# Substitutions in a minibinder against a VRR-NUC domain protein

The target, a VRR-NUC domain-containing protein from Acidaminococcaceae: MNKKDFLVTSGAMRSRKGNPETDIQNSVRDLLRADGWFVIRHQQGMGAHKGLSDLTALKDGETIYVEIKTPKGRLSEWQEIFKHDIEAHGGRYIVCRSVEDIYPVLTSISRLF

The starting design, a 79-residue minibinder: MERRKLLAILFAFRIIRRRDPERAEGLEELPRTIDDLDAILASYASPALRRHMRRAFREAGLGGRFTIAEARRRYRAAR

The two are predicted to dock like this:
């Protein structure tokens, strides 16, 4: 890709698809996979658990449930219930509004260095 | 917030070390720019992840050339 192609799209320095929640989810999933996690992307539907997080990630016996939100997004009532139930059973539920939100969680699970 | 901005650099090294330990050998102490680090990441990270990390690298404010070891020391010193 040359510089002219970049400048043509510079006024829209965003993904062409324009869905920031999907971009954040893809980045978090890719970071987790790069860090050695097995990542399950959940499809919402009639048979799915109400409030189920967007992702589940597993590594070395650790499980985390990751919900992706835009900066202004709020958890639904069902998502709040799911979060509470996960945490009451010793699980980890993480809300990411940017890829940077996952870093502190990962450093708390395993040493960064 | 400065501490969090260093995390992208440290995780970039962690990704490289996990995926290619031989290449990671010696990298920690070698002075490099953010452009150099991003170019290395092209082998291991998706375009979306690279965009986020590159932005975080710029915001970390380490200057023109830095080492992973320096970023680690600064992270440990920050609250």
């Amino acid at each position: 890709m040359n510089k002219k192609d970049f400048l043509v799209t510079s006024g829209a320095m965003r993904s062409r698809k324009g869905n920031p929640e999907t971009d954040i989810q893809n980045s978090v999933r890719d970071l987790l996979r790069a860090d050695g996690w097995f990542v399950i992307r959940h499809q919402q539907g009639m048979g799915a658990h109400k409030g189920l997080s967007d992702l589940t990630a597993l590594k070395d016996g650790e499980t985390i449930y990751v919900e992706i939100k835009t900066p202004k997004g709020r958890l639904s009532e069902w998502q709040e219930i799911f979060k509470h139930d996960i945490e009451a059973h010793g699980g980890r539920y993480i809300v990411c509004r940017s890829v940077e939100d996952i870093y502190p969680v990962l450093t708390s699970i395993s040493r960064l260095f | 917030m400065e501490r969090r901005k260093l995390l992208a650099i440290l995780f970039a090294f962690r990704i490289i070390r996990r995926r290619d330990p031989e290449r990671a050998e010696g990298l920690e102490e070698l002075p490099r720019t953010i452009d150099d680090l991003d170019a290395i990441l092209a082998s291991y990270a998706s375009p979306a992840l690279r965009r986020h990390m590159r932005r975080a690298f710029r915001e970390a404010g380490l200057g023109g050339r830095f080492t992973i070891a320096e970023a680690r020391r600064r992270y440990r010193a920050a609250r």

The site comprised the target's helix from D23 to D35, a helical stretch around V99 and Y103, and the tail ending at F113. The starting binder covered it mainly with its first and fourth helices, while its fifth met the tail. All structures and outcomes here are computed predictions, and none was measured.

Trial 1. With F11Y+R19L+L49H, the target was predicted to be held far more weakly. Binder F11 had rested against target Y103, L106, T107 and L112, binder L49 against D30 and L31, and binder R19 had only grazed A34. The variant had no reliable pose, so its contacts could not single out a cause. The starting design stayed.

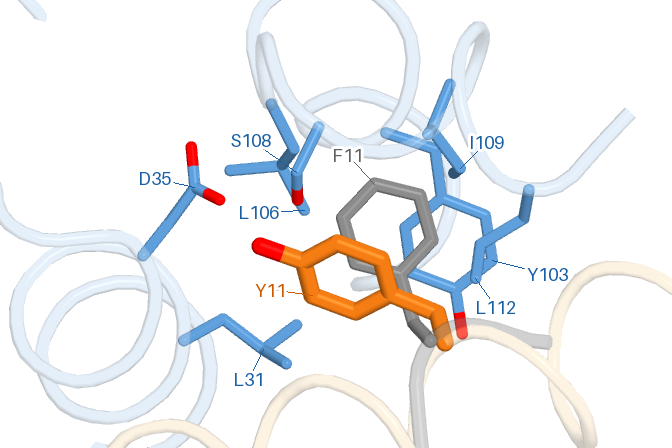
F11Y near target L31, D35, Y103 and L106, with the old side chain gray, the new one orange and target residues blue. Throughout, dashed lines are the polar contacts of just the one model drawn; the text counts only contacts that most of the models share.

Trial 2. The predicted consequence of F11Y+R14Q+E28L was greatly strengthened binding. The pose shifted, and binder Y11 lay against target L31, A34, D35, L106 and I109, hydrogen-bonding to D35 and the L106 backbone. Tyrosine plausibly suited this spot by offering a ring to the hydrophobic residues and a hydroxyl to the polar groups. Binder R14 had formed a salt bridge with target D35 but sat near the like-charged K59; neutral Q14 instead bonded to the A34 backbone and touched I109 and L112. Binder L28 made no lasting contact. Credit could not be divided, and all three substitutions were carried forward in the best design so far.

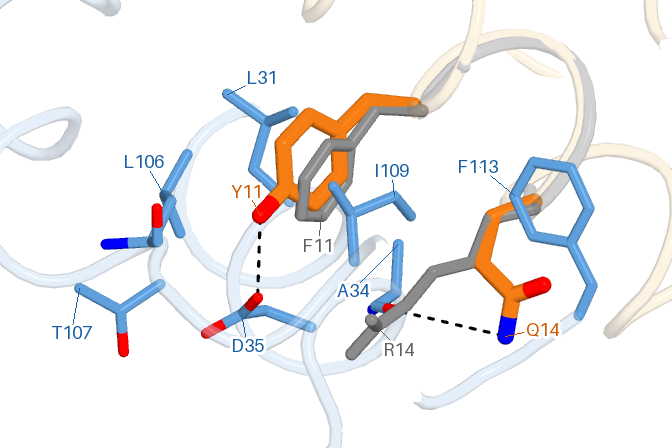
F11Y and R14Q near target L31, A34, D35 and I109, with the old binder laid onto the new pose.

Trial 3. Given L10Y+H52Y, predicted binding dropped sharply. Binder L10 had packed against target I109 and F113, but Y10 found no stable partner. Binder H52 had hydrogen-bonded to target E100 and Y103, whereas Y52, in a different pose, lay among L31, Y103, L106, I109 and F113. The larger rings may not have fitted the earlier arrangement, and both were discarded.

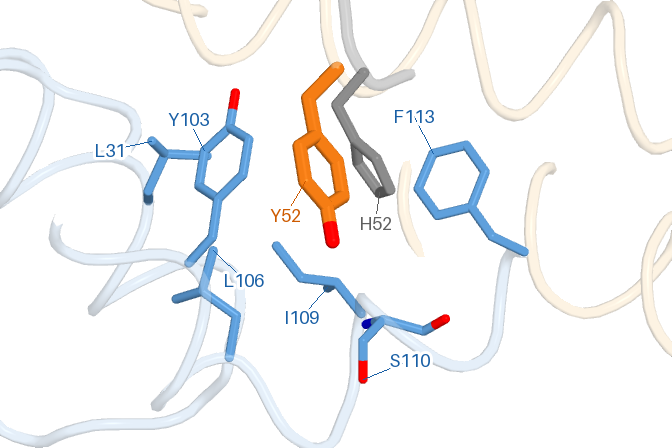
H52Y near target L31, Y103, L106 and I109, with the old binder laid onto the new pose.

Trial 4. The F13Y+R17Q+R76E variant's engagement with the target likely faded a great deal, and no pose could be trusted. All three original residues had held the target's tail: binder F13 and R17 leaned on F113, while R17 and R76 made hydrogen bonds to the tail's backbone. Replacing the arginines with shorter side chains, one of them acidic, may have released it.

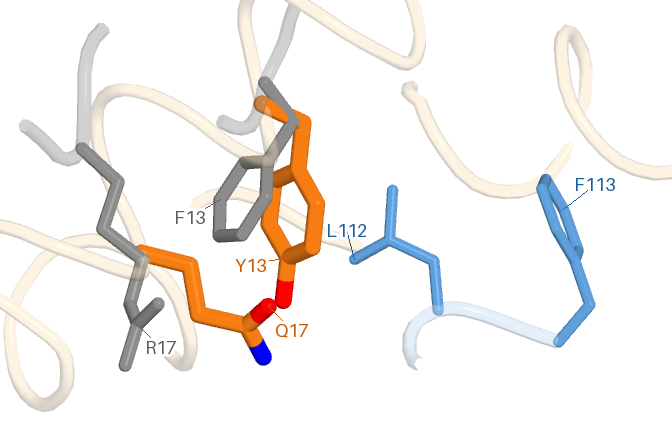
R17Q and F13Y beside target L112 and F113.

Trial 5. R17H+Y75V probably impaired binding severely. Binder R17 had reached the backbone of target L112 and the ring of F113, and binder Y75 had covered I109. Both replacements were shorter and perhaps could not span those gaps, though the model gave no dependable pose to check.

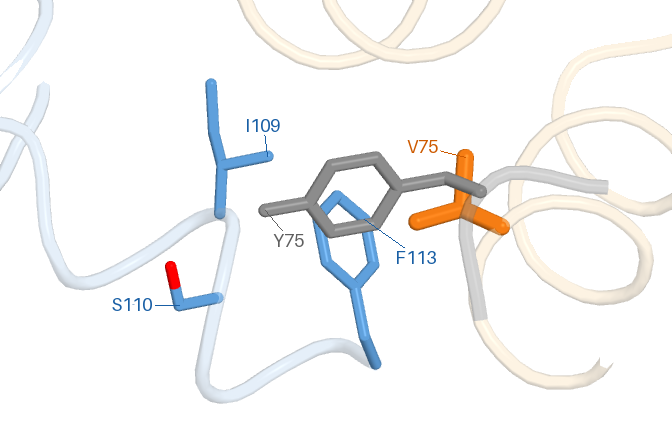
Y75V near target I109, S110 and F113.

Trial 6. Per the model, R4E+A48G+M53I probably left affinity about unchanged. Binder E4 touched target Y103 as R4 had. Binder A48 had packed against D23 and I24 and bonded to D23 through its backbone, while G48 only brushed D23 and S27. Binder I53 lost methionine's faint contacts. New hydrogen bonds from binder S46 to target D30 may have offset the losses. None of these substitutions was kept.

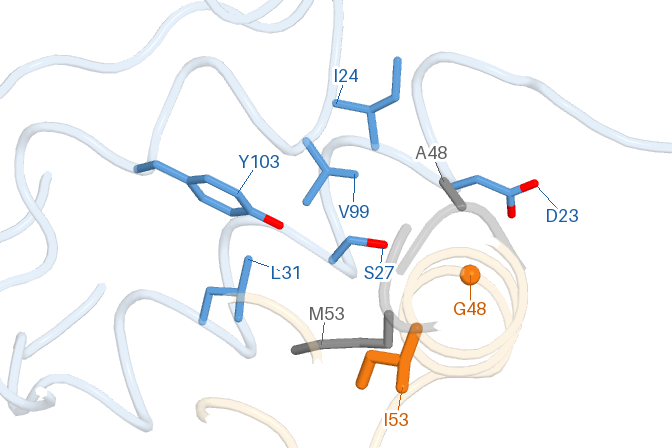
A48G and M53I near target D23, I24, S27 and L31.

Trial 7. With Y11R+L28Y, the target was expected to be held much more weakly, and the binder found no convincing placement. Binder L28 had been without a steady partner, whereas Y11 had linked the target's L31–D35 stretch to L106 and I109. Putting a charge into that largely hydrophobic space was the more likely problem.

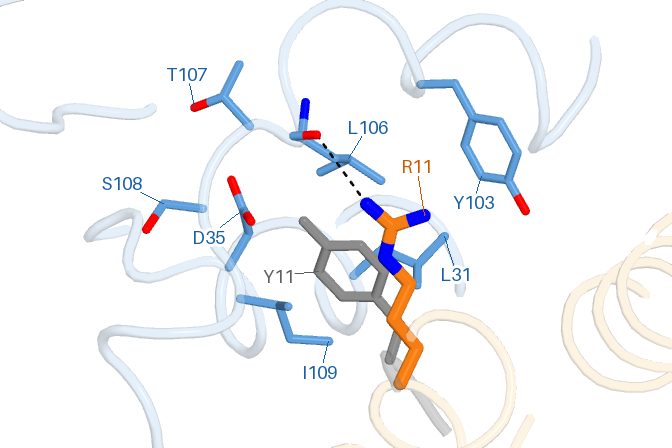
Y11R among target L31, D35, Y103, L106 and I109.

Trial 8. The modelled consequence of Q14E+Y44F was weakened binding. Binder E14 still touched target A34 but lost the backbone hydrogen bond and the contacts with I109 and L112. Unlike glutamine, charged glutamate cannot donate a hydrogen bond to a carbonyl, which may explain this. Binder position 44 just skimmed target D30 with either ring. A new salt bridge from binder R19 to D30 did not make up the difference.

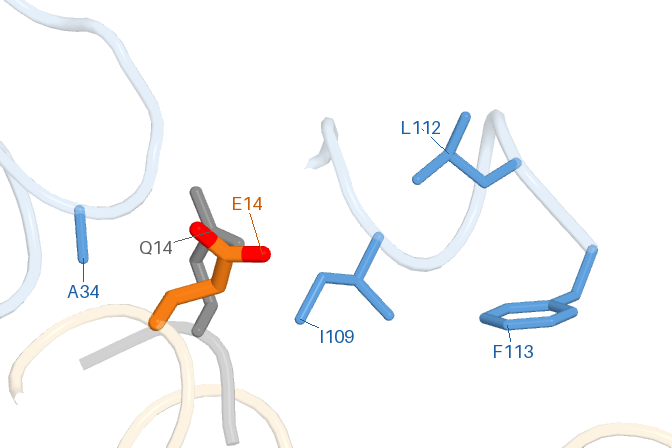
Q14E near target A34, I109, L112 and F113.

Trial 9. Given Q14R+A48S+R72L, computed binding dropped steeply. Binder R14 regained its salt bridge with target D35 but left A34, and neighboring Y11 lost its packing on both. The backbone bond at binder position 48 moved from target D23 to S27. Binder L72 still touched F113 but lacked arginine's bond to its backbone. The salt bridge apparently could not pay for the disturbed contacts.

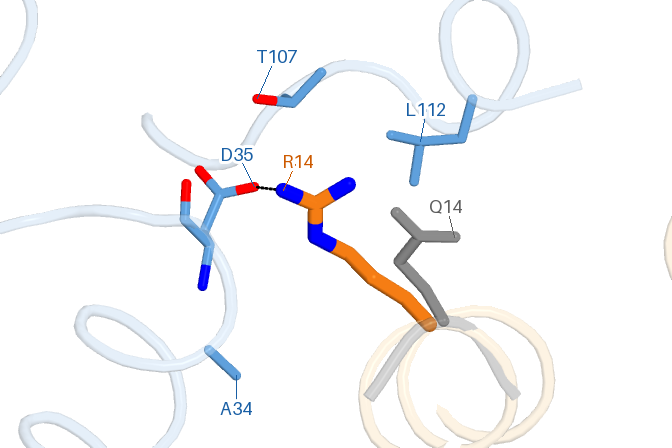
Q14R near target A34, D35 and L112, with the old binder laid onto the new pose.

Trial 10. The L10V+R72V variant's engagement likely faded substantially. Binder V10 kept leucine's partners, target I109 and F113, but V72 lost both the packing and the hydrogen bond that R72 had made with F113. Binder R17 also came off F113, and Q14 lost its bond to A34. Shorter side chains seemed to leave the tail poorly supported.

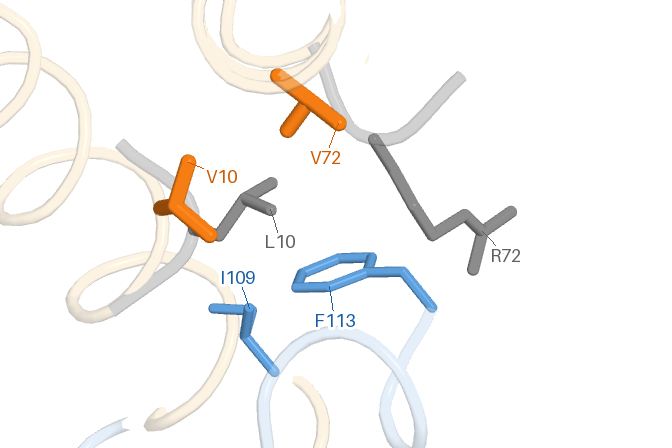
L10V and R72V beside target I109 and F113.

Trial 11. Y11K+A48S probably impaired binding greatly, leaving no credible pose. Lysine at binder position 11 offered a flexible, charged chain where a ring had lain against target L31, L106 and I109. That echoed Y11R, although serine, replacing the binder alanine beside target D23 and I24, may have contributed.

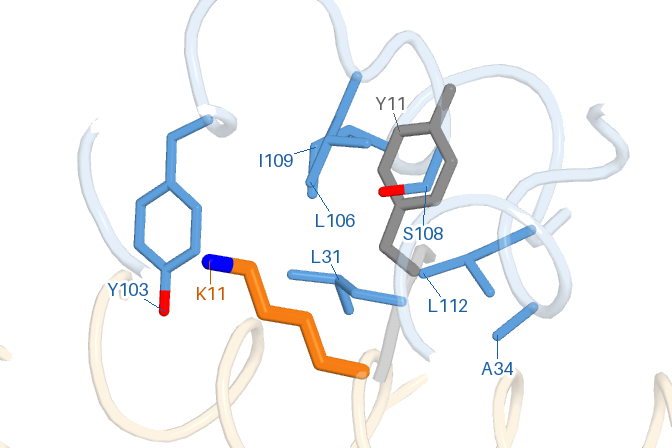
Y11K among target L31, A34, L106 and I109.

Trial 12. Per the model, R4E+M53V probably boosted affinity. Neither new residue made steady contact, although binder R4 had touched target Y103 and M53 had grazed L31 and Y103. Elsewhere, binder A8 settled against Y103, Y11 traded its bond to the L106 backbone for bonds to the S108 and I109 backbone, and H52 lost its bonds to E100 and Y103. The effect looked indirect, and the contacts did not clearly explain it. Both substitutions joined the best design so far.

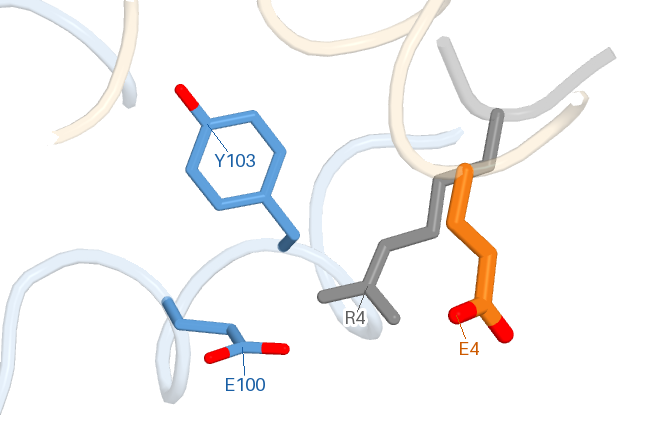
R4E near target E100 and Y103.

Trial 13. With L10Y+S46K+A48L, the predicted hold on the target was far weaker, and the pose was uncertain. Each substitution added bulk: at binder position 10 against target I109 and F113, and at 46 and 48 along the target helix around D23. Crowding was plausible but could not be located.

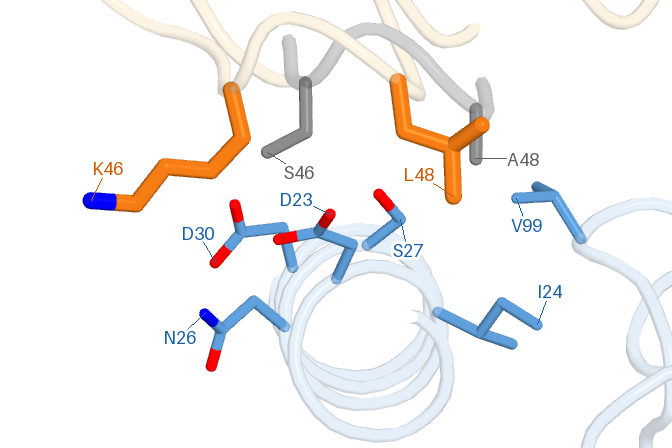
A48L and S46K near target D23, I24, N26 and S27.

Trial 14. The expected consequence of K5R+Y11R was severely weakened binding. Binder K5 had scarcely reached target E100, and R5 made no stable contact. Binder R11 kept L31, Y103 and L106 but lost A34, I109 and, despite their opposite charges, D35. Binder L7 and A8 also left Y103. Arginine appeared unable to fill tyrosine's place.

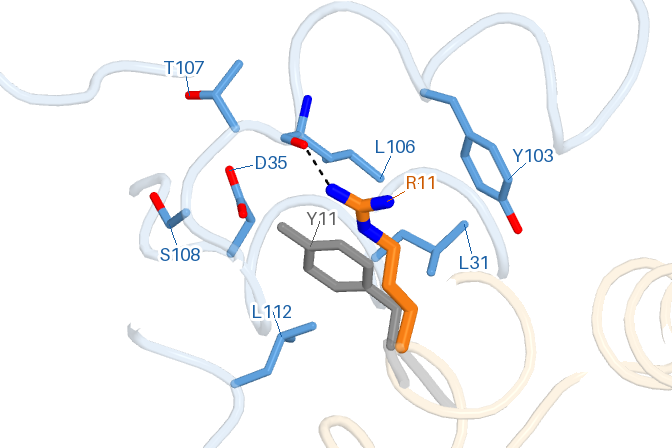
Y11R among target L31, D35, Y103 and L106.

Trial 15. Given L7Q+A48V+R72H, predicted binding stayed roughly level. Binder Q7 gave up leucine's contact with target I109 but bonded to the backbone of Y103 and L106. Binder V48 packed against D23 and V99, without alanine's backbone bond, and H72 kept R72's packing on F113 but not its hydrogen bond. Gains and losses seemed to balance, and the design was left unchanged.

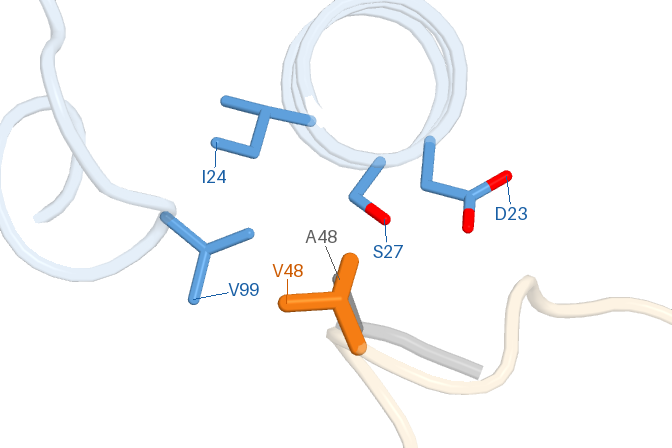
A48V near target D23, I24, S27 and V99.

Trial 16. The L10M+Q14V+S46T variant's engagement likely faded considerably. Binder M10 retained target I109 and F113, and T46 improved on serine's glancing contacts with a hydrogen bond to S27. Binder V14, however, touched A34 and F113 while losing I109, L112 and the bond to the A34 backbone. Losing glutamine's amide was one plausible cause.

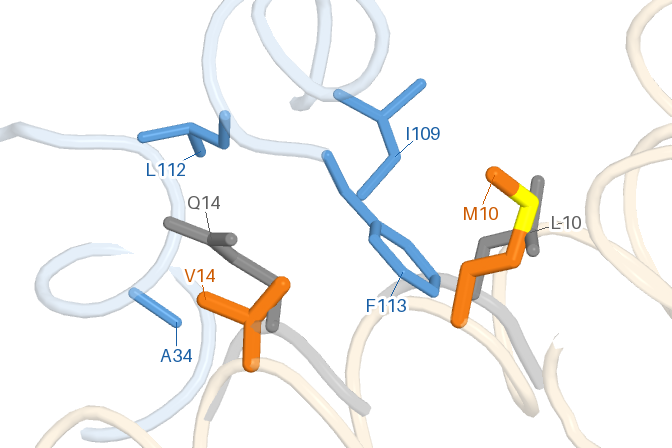
Q14V and L10M near target A34, I109, L112 and F113.

Trial 17. F13L+P47D+Y75H probably impaired binding heavily, and no reliable pose emerged. Binder F13 and Y75 had covered target F113 and I109, and both became smaller. Binder P47 had rested on target D23, so aspartate there may have added charge repulsion.

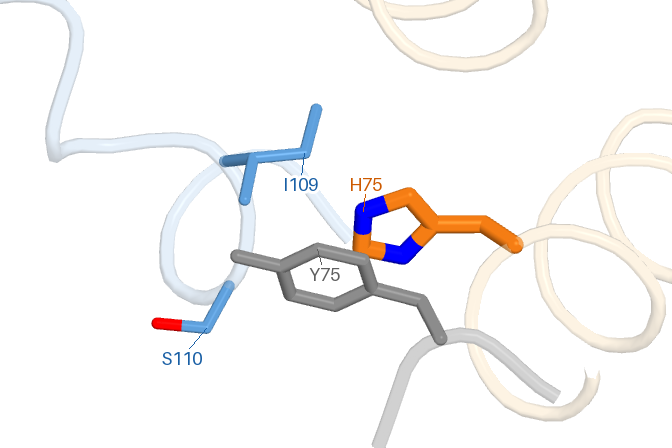
Y75H beside target I109 and S110.

Trial 18. Per the model, Y44H+L49K probably lowered affinity sharply, with no trustworthy pose. Binder Y44 had hardly met target D30, but L49 had packed against S27 and L31. As with L49H, a polar replacement may have suited that surface poorly, though neither was tested alone.

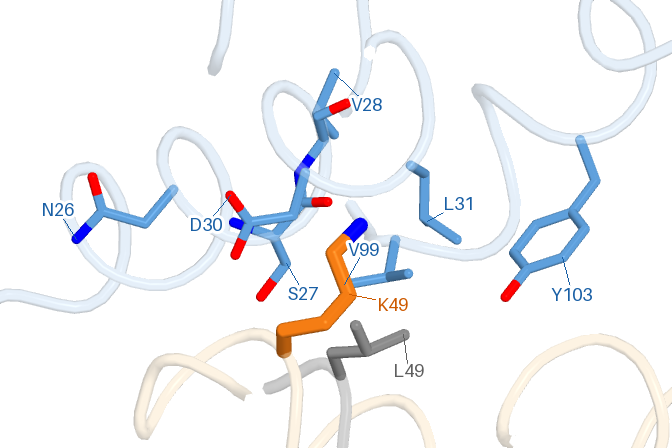
L49K near target S27, D30 and L31, with the variant laid onto the earlier design's pose.

The best design overall came from trial 12 and carried R4E+F11Y+R14Q+E28L+M53V. It had a confidently modelled interface and was predicted to bind far better than the start.

Its sequence: MEREKLLAILYAFQIIRRRDPERAEGLLELPRTIDDLDAILASYASPALRRHVRRAFREAGLGGRFTIAEARRRYRAAR

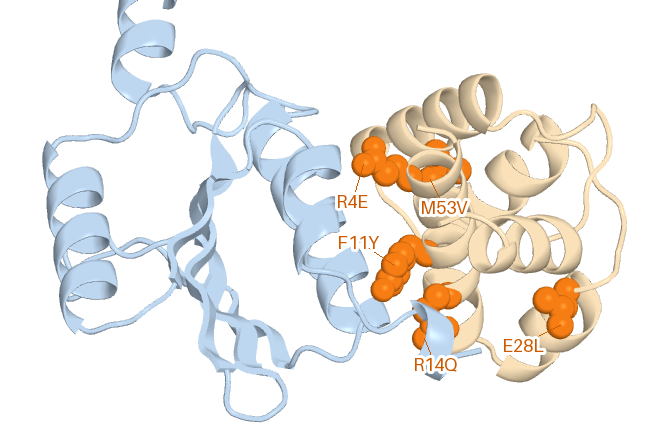
The final complex, with the target pale blue, the binder pale orange and side chains that differ from the start as orange spheres.

For this target, the predictions favor tyrosine at binder position 11, packed among target L31, A34, Y103, L106 and I109 and hydrogen-bonded to D35. Beside it they favor neutral glutamine at 14, bonded to the A34 backbone. The target's tail appears to want hydrophobic cover for I109 and F113, from binder L10, F13 and Y75, and long hydrogen-bond donors such as R17 and R72, though a variant with histidine at 72 held level. On the binder's fourth helix, they favor leucine at 49 against target L31, histidine at 52 against Y103, and a small residue at 48 near D23, where variants with glycine or valine held level but those with serine or leucine did not.

Since substitutions always came in groups, the cautions are inferences too. The predictions argue against charge at binder positions 11 and 14, polar residues at 49, replacing L10, and trimming the side chains that hold the target's tail.